Scientist: What surface does this nanobody cover on its target, a biotin/lipoyl-binding carrier protein from Micrococcaceae?

Colleague: A patch of strands and loops, rich in methionine and small nonpolar residues, with a few charges. The structures and binding outcomes are all computed, and none has been measured.

Scientist: The target sequence is: MAETIAADMGANVWKILVAPGDKVEEDDVFMILEAMKMEIPVTAEDSGTVLSIDVAEGDVVAPGQALIQFESE

The starting binder is: QVQLVESGGGLVQAGGSLRLSCAASGYTDSIDAMGWFRQAPGKEREGVAAMFFLSGRTLYADSVKGRFTISRDKGKNTVYLQMDSLKPEDTATYYCAALILDPGYDLHEQWGQGTQVTVSS

A model of the two together, with the target as the first chain:
């Protein structure tokens, strides 16, 4: 089942830790956002496969903005 | 454009409690989050707690989890930091900050002037 992982706050994209095709498990980290000088991990709620990455390191994202397209198992 | 006013700092004995307030005024519609930071003499400023306004998501430093609580007045741009079970190592200047996301993806921070918290043993 494909789904969009979206930002729930405004933030900078600091590190992207996955690539398209990567398999992840629950609680694995897709990327780290930065806001308020705090690191904010974006984690998988389910196991699955990364389909695509909609942002780049150094981007500013807004609430609701797509980060990753994800195929949950 | 956004002004932040902290209050509630002071001197308290170890084991005691304080409640900090931070009121935001001015052009507050673009505030994405508000949070609390602290800096002890000779140390780097560290994040303590933050609240993201759209989701309600909160973050805490490990050193304060279970002791500090960030909250917000419903419908207002005022956040609070309830600090319980205070320890001498919590002594610092506490700063409020607001994360502003302006049109065109301009993300920046506004800082308050700080309020002193001193915890005596």
């Amino acid at each position: 089942m494909a789904e969009t992982i979206a930002a729930d706050m405004g933030a900078n994209v600091w590190k992207i830790l996955v690539a398209p095709g990567d398999k992840v498990e629950e609680d694995d980290v897709f990327m780290i956002l930065e806001a308020m000088k705090m690191e904010i991990p974006v984690t998988a709620e389910d196991s699955g496969t990364v389909l695509s990455i909609d942002v780049a390191e150094g981007d500013v994202v807004a609430p609701g903005q797509a980060l990753i397209q994800f195929e949950s198992e | 454009q956004v002004q932040l006013v902290e209050s509630g700092g002071g001197l308290v004995q170890a084991g005691g409690s304080l409640r900090l307030s931070c009121a935001a005024s001015g052009y507050t519609d673009s505030i994405d989050a508000m949070g609390w930071f602290r800096q002890a003499p000779g140390k780097e400023r560290e994040g303590v707690a933050a609240m993201f306004f759209l989701s309600g998501r909160t973050l805490y430093a490990d050193s304060v989890k279970g002791r500090f609580t960030i909250s917000r007045d419903k419908g207002k741009n005022t956040v609070y930091l309830q600090m319980d079970s205070l320890k001498p190592e919590d002594t610092a200047t506490y700063y409020c900050a607001a994360l502003i996301l302006d049109p065109g993806y301009d993300l920046h921070e506004q800082w308050g002037q700080g309020t002193q918290v001193t915890v005596s043993s």

Numbering runs sequentially along each chain, with no antibody scheme. Each candidate is made from the incumbent, the best design so far, and compared with it. Is the mutation L107P enhancing, neutral or detrimental?

Colleague: Detrimental, by prediction. Leu107 in the binder's CDR3 rests against the target's Gly10, Ala11 and Val60, and with proline no reliable complex emerges. Proline has less reach and constrains the backbone, which may distort the loop.

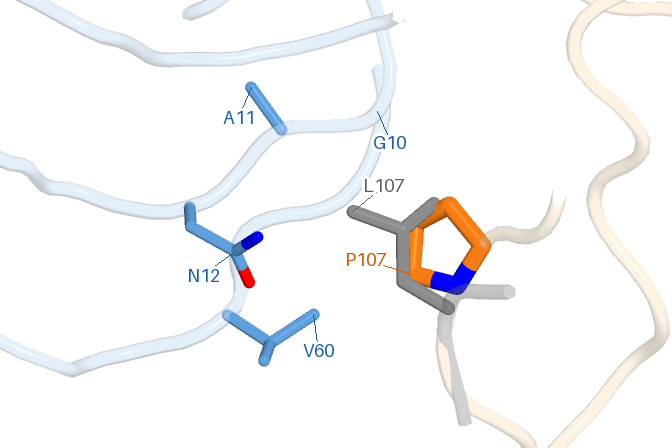
L107P near target Gly10, Ala11, Asn12 and Val60, with the old side chain gray, the new one orange and target residues blue. The close-ups each come from a single predicted structure, whose polar contacts are dashed; a bond that most other predictions lack is treated as absent in the text.

Scientist: Weaker or stronger with D32N+L99E+Y105N?

Colleague: Stronger in the prediction, so this becomes the incumbent. In CDR1, Asn32 keeps aspartate's hydrogen bond to the target's Gly10 backbone. In CDR3, Glu99 touches target Ala35 and Met36 as leucine does, and adds a hydrogen bond to the Met36 backbone. Asn105 trades tyrosine's broad packing for hydrogen bonds to the target's Val60 backbone and Gln65. These polar contacts may help, but no single mutation can take the credit.

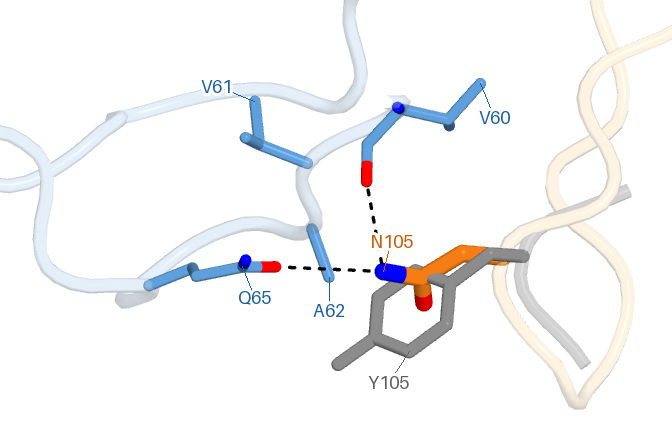
Y105N beside target Val60, Val61, Ala62 and Gln65.

Scientist: Is the A50G version a better binder than the incumbent?

Colleague: No, it is predicted to be poorer. The methyl group of Ala50 in CDR2 touches the target's Met36, whereas glycine makes no lasting contact. Even that small piece of nonpolar packing seems to matter.

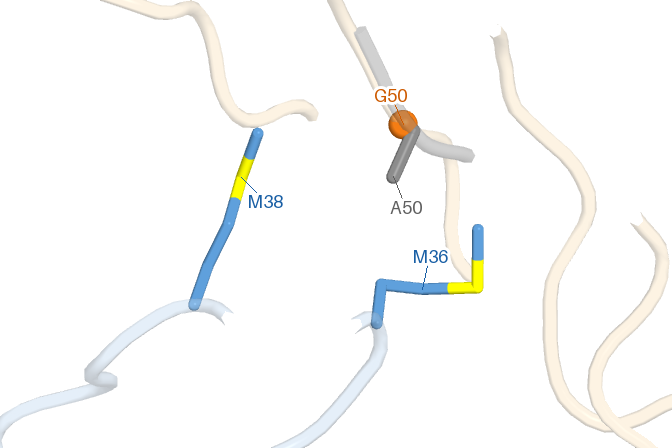
A50G beside target Met36 and Met38.

Scientist: Should I expect N32S to leave binding intact or change it?

Colleague: Expect it to stay about the same, so Asn32 remains. Serine preserves the hydrogen bond to the target's Gly10 backbone and packs against Met9 instead of Gly10. Either small polar side chain apparently serves here.

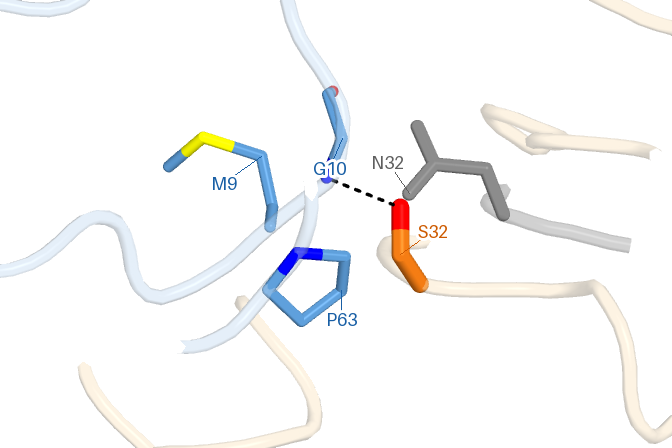
N32S near target Met9, Gly10 and Pro63.

Scientist: What does L54Y do to affinity?

Colleague: Predicted affinity increases, and Tyr54 joins the incumbent. Leucine at this CDR2 position touches the target's Pro63, while tyrosine spans both Pro63 and Asp8. The binder's Ser55 also gains contact with Asp8, and its Ala50 with target Met38. The broad ring plausibly covers this loop surface better.

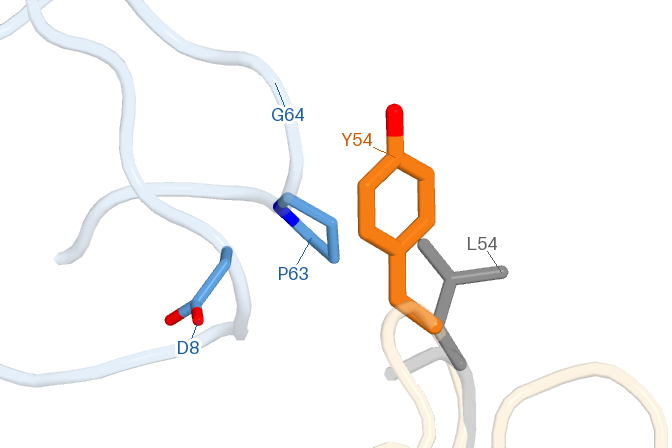
L54Y beside target Asp8, Pro63 and Gly64.

Scientist: How does E99D compare with the incumbent?

Colleague: It probably underperforms. Aspartate still touches the target's Met36 but loses the backbone hydrogen bond and the contact with Ala35. The charge is unchanged, so the shorter reach is the likely cause.

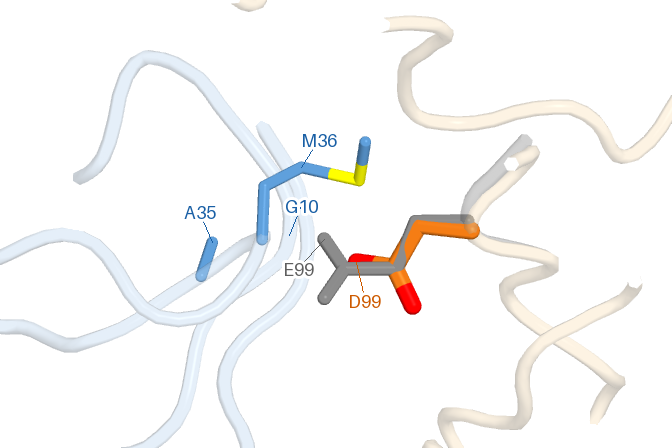
E99D near target Gly10, Ala35 and Met36.

Scientist: How would you classify H108Y?

Colleague: Neutral in the model, and His108 stays. Neither side chain at this CDR3 position keeps in contact with the target, so the new ring has no evident way to contribute.

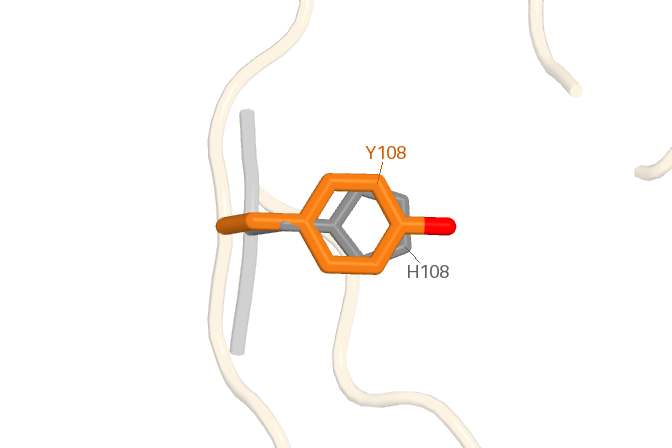
H108Y, with no target residue close enough to be drawn.

Scientist: Does Y54F+E99G+E109L make it weaker or stronger?

Colleague: Neither, by prediction, so the incumbent stands. Phe54 covers target Asp8 and Pro63 as tyrosine does. Gly99 loses the hydrogen bond and only grazes target Met36. In CDR3, Leu109 replaces glutamate's salt bridge to target Lys37 with packing against Met36 and Lys37. Gains and losses could be cancelling.

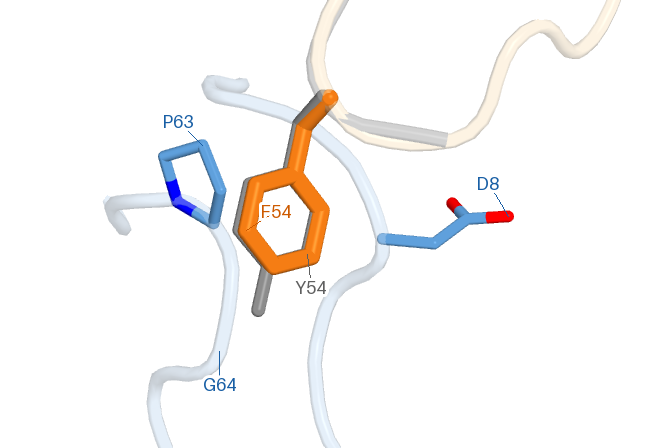
Y54F beside target Asp8, Pro63 and Gly64.

Scientist: Does R57M+A97F+L107Y give a better binder?

Colleague: No, the prediction is for a poorer one. Met57 in CDR2 gives up arginine's salt bridge to target Asp8 and lies against Met9. Phe97 in CDR3 reaches target Met36 and Lys37, where alanine hardly touches Met36, but the binder's framework Phe37 loses its own Met36 contact. Tyr107 adds hydrogen bonds to the target's Gly10 and Ala11 backbone. The lost salt bridge or crowding might outweigh these additions, though the causes can't be separated.

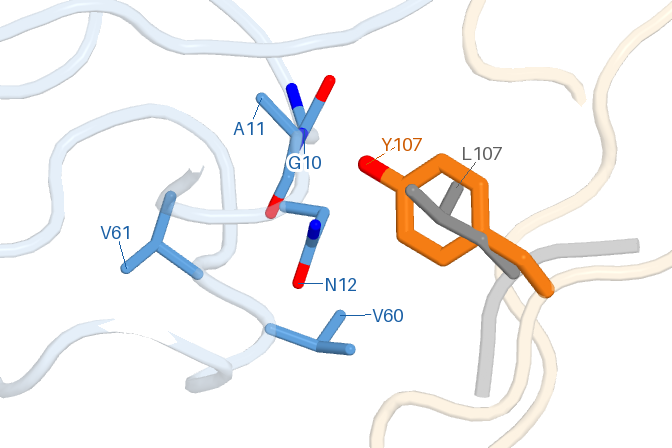
L107Y near target Gly10, Ala11, Asn12, Val60 and Val61.

Scientist: Would G35H+A50Y+R57G leave binding intact?

Colleague: It is predicted to change it greatly for the worse, with no dependable binding arrangement. In the incumbent, Gly35 of CDR1 skims target Met36, Ala50 touches target Met36 and Met38, and Arg57 pairs with target Asp8. Two rings may overfill the space around the methionines just as the salt bridge is removed.

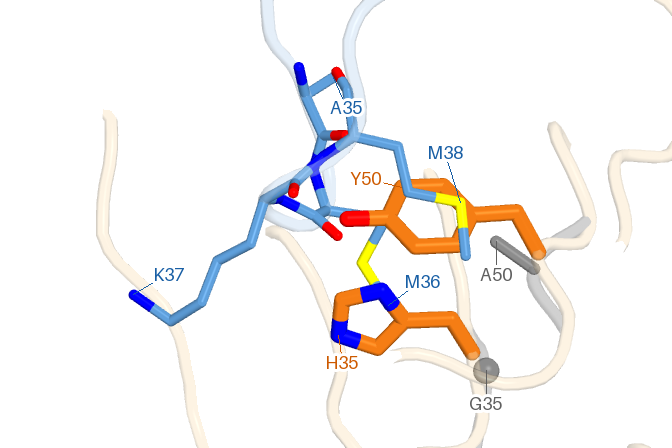
A50Y and G35H laid onto the earlier design's pose, near target Ala35, Met36, Lys37 and Met38.

Scientist: What effect does E99G+N105G+E109L have on affinity?

Colleague: None discernible in the prediction, so nothing carries forward. Gly99 and Gly105 lose their hydrogen bonds to the target's Met36 and Val60 backbone and only brush those residues. Leu109 again packs against target Met36 and Lys37. Either those bonds are worth little or the leucine compensates.

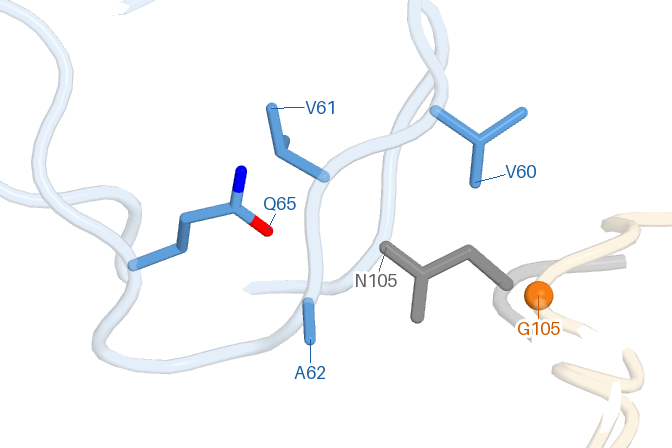
N105G beside target Val60, Val61, Ala62 and Gln65.

Scientist: How does R57S fare against the incumbent?

Colleague: It probably does worse. Serine has no persistent target contact, so the salt bridge to Asp8 goes, and the binder's Tyr54 and Ser55 lose their packing on Asp8 too. Arginine's long, positive side chain seems to hold this stretch of CDR2 in place, consistent with both earlier candidates that replace it.

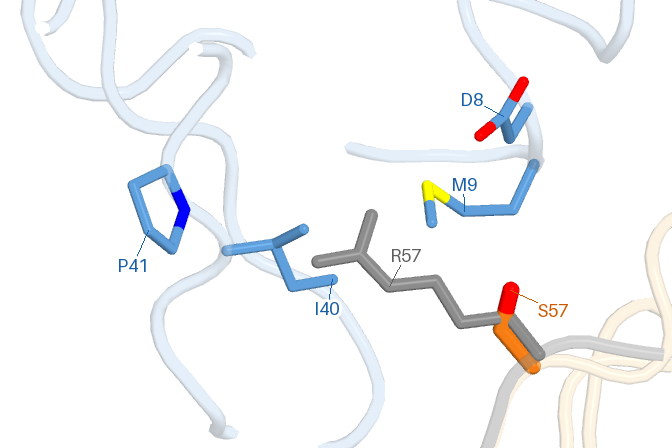
R57S near target Asp8, Met9, Ile40 and Pro41.

Scientist: Is F52V enhancing, neutral or detrimental?

Colleague: Strongly detrimental, as modelled. Phe52 in CDR2 lies among the target's Met9, Ala35, Met36 and Ile40, while valine touches only Asp8 and Met9. The binder's Ala50 and Leu59 also lose their methionine contacts. Valine appears too small to fill this hydrophobic centre.

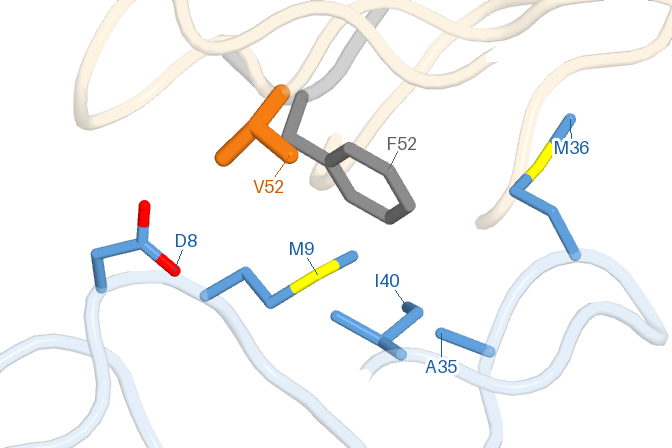
F52V among target Asp8, Met9, Ala35, Met36 and Ile40.

Scientist: Is binding weaker or stronger with G35V?

Colleague: The prediction is weaker. Where glycine skims target Met36, valine meets Met38, and the binder shifts. Its Asn32 loses the hydrogen bond to target Gly10, and its Ala33 leaves target Met36. There seems to be too little room for a branched side chain.

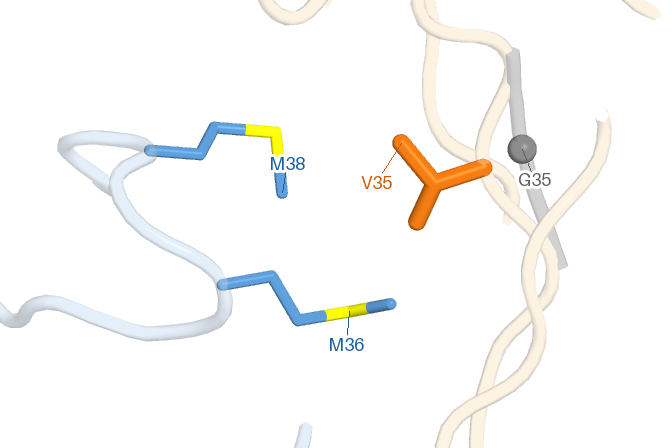
G35V near target Met36 and Met38, with the old binder laid onto the new pose.

Scientist: Does E99Y make a better binder than the incumbent?

Colleague: No, a much poorer one by prediction, with no trustworthy placement on the target. Glutamate fits against target Ala35 and Met36 and bonds to the Met36 backbone. Candidates with glycine or aspartate also lack that bond yet still dock, so tyrosine's bulk is the likelier problem.

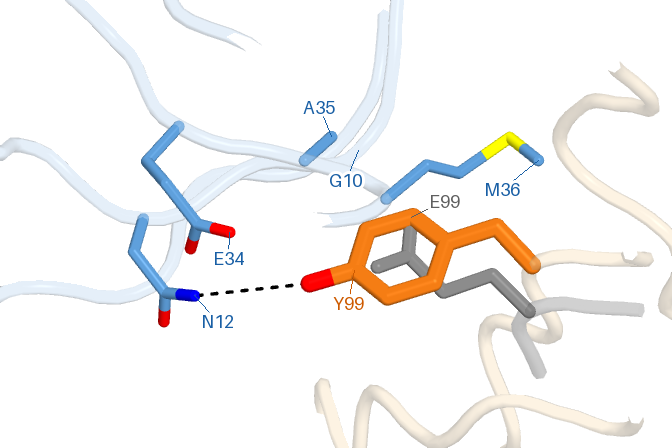
E99Y near target Gly10, Asn12, Glu34, Ala35 and Met36.

Scientist: Should I expect E109L on its own to change binding?

Colleague: Yes, expect a change for the better, and this becomes the incumbent. Leucine replaces the salt bridge to target Lys37 with packing against the same residue. Lysine has a long hydrocarbon stem, and covering it may be worth more than a charge pair that competes with water. This gain also suggests that Leu109 offsets a cost in the two earlier candidates containing it, both of which carry E99G.

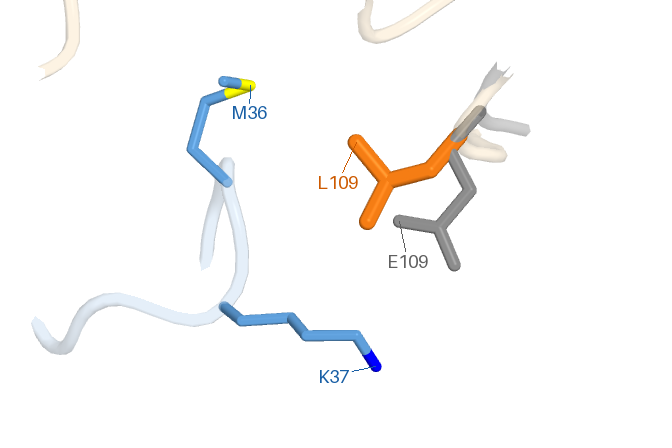
E109L beside target Met36 and Lys37.

Scientist: With Leu109 in place, what does H108Y do to affinity?

Colleague: It has no discernible predicted effect, and His108 is retained. Even next to the new leucine, neither histidine nor tyrosine engages the target steadily.

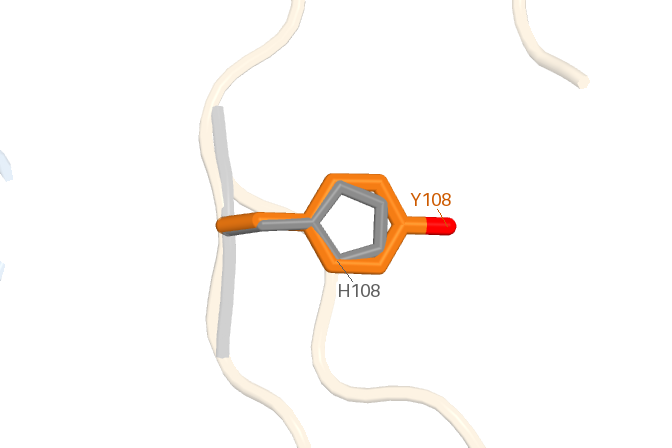
H108Y, with no target residue within drawing range.

Scientist: How does A33I+G35L+L109Y compare with the incumbent?

Colleague: It probably falls far short, and no convincing complex is predicted. In the incumbent, CDR1's Ala33 touches target Met36, Gly35 grazes it, and Leu109 rests on target Lys37. Enlarging them all plausibly crowds that loop. G35V makes position 35 a suspect, but the blame isn't isolated.

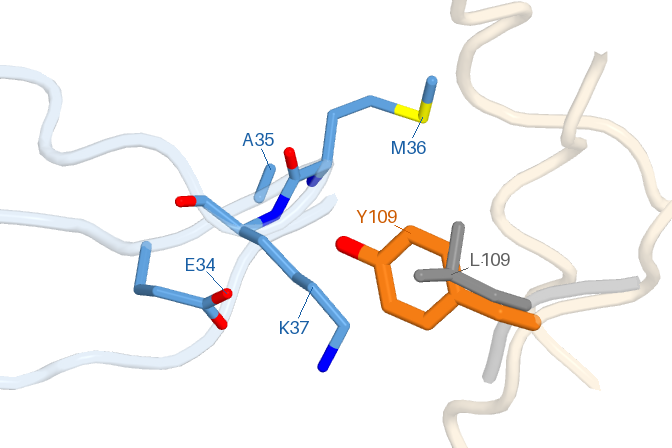
L109Y laid onto the earlier design's pose, near target Glu34, Ala35, Met36 and Lys37.

Scientist: How would you classify F52M?

Colleague: Detrimental in the prediction. Methionine keeps phenylalanine's contacts with target Met9, Ala35 and Met36 but misses Ile40, and the binder's Ser55 loses a hydrogen bond to the target's Asp8 backbone. A flexible chain seems to fill the site better than valine, though less well than the ring.

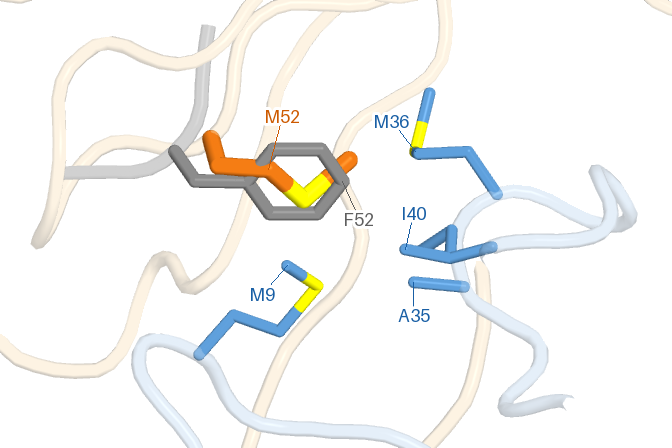
F52M among target Met9, Ala35, Met36 and Ile40.

Scientist: Which design is best overall?

Colleague: The one carrying D32N+L54Y+L99E+Y105N+E109L, which is predicted to bind far better than the start, with a confidently modelled interface. Its sequence is: QVQLVESGGGLVQAGGSLRLSCAASGYTDSINAMGWFRQAPGKEREGVAAMFFYSGRTLYADSVKGRFTISRDKGKNTVYLQMDSLKPEDTATYYCAAEILDPGNDLHLQWGQGTQVTVSS

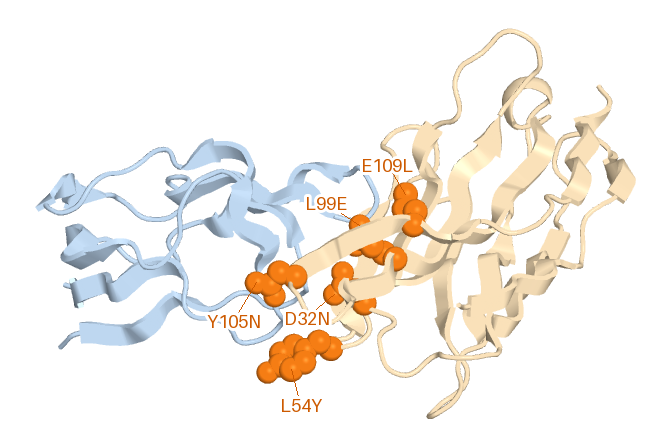
The whole final complex, with the target pale blue, the binder pale orange and side chains that differ from the start as orange spheres.

Scientist: So what does this target want from a binder?

Colleague: The predictions favor a hydrophobic centre, with the binder's Phe52 among target Met9, Ala35, Met36 and Ile40. Binder Phe37 and Leu59 pack nearby, though neither is varied. Around the target's Met36 and Met38, they favor small binder residues: Ala33, Gly35 and Ala50, whose methyl group is worth keeping.

Toward the edges, they favor Arg57 pairing with target Asp8, an aromatic ring at binder position 54 over target Asp8 and Pro63, Leu107 against target Ala11 and Val60, and Leu109 along target Lys37. The target's backbone is met by asparagine or serine at binder position 32, bonding to Gly10, and by Glu99, long enough to bond to Met36. The case for Asn105 beside target Val60 is less certain, and tyrosine at binder position 108 adds nothing.

In the binder, the predictions argue against shrinking Phe52, removing Arg57, shortening Glu99 to aspartate, placing proline at 107, or adding bulk at 35 or 99.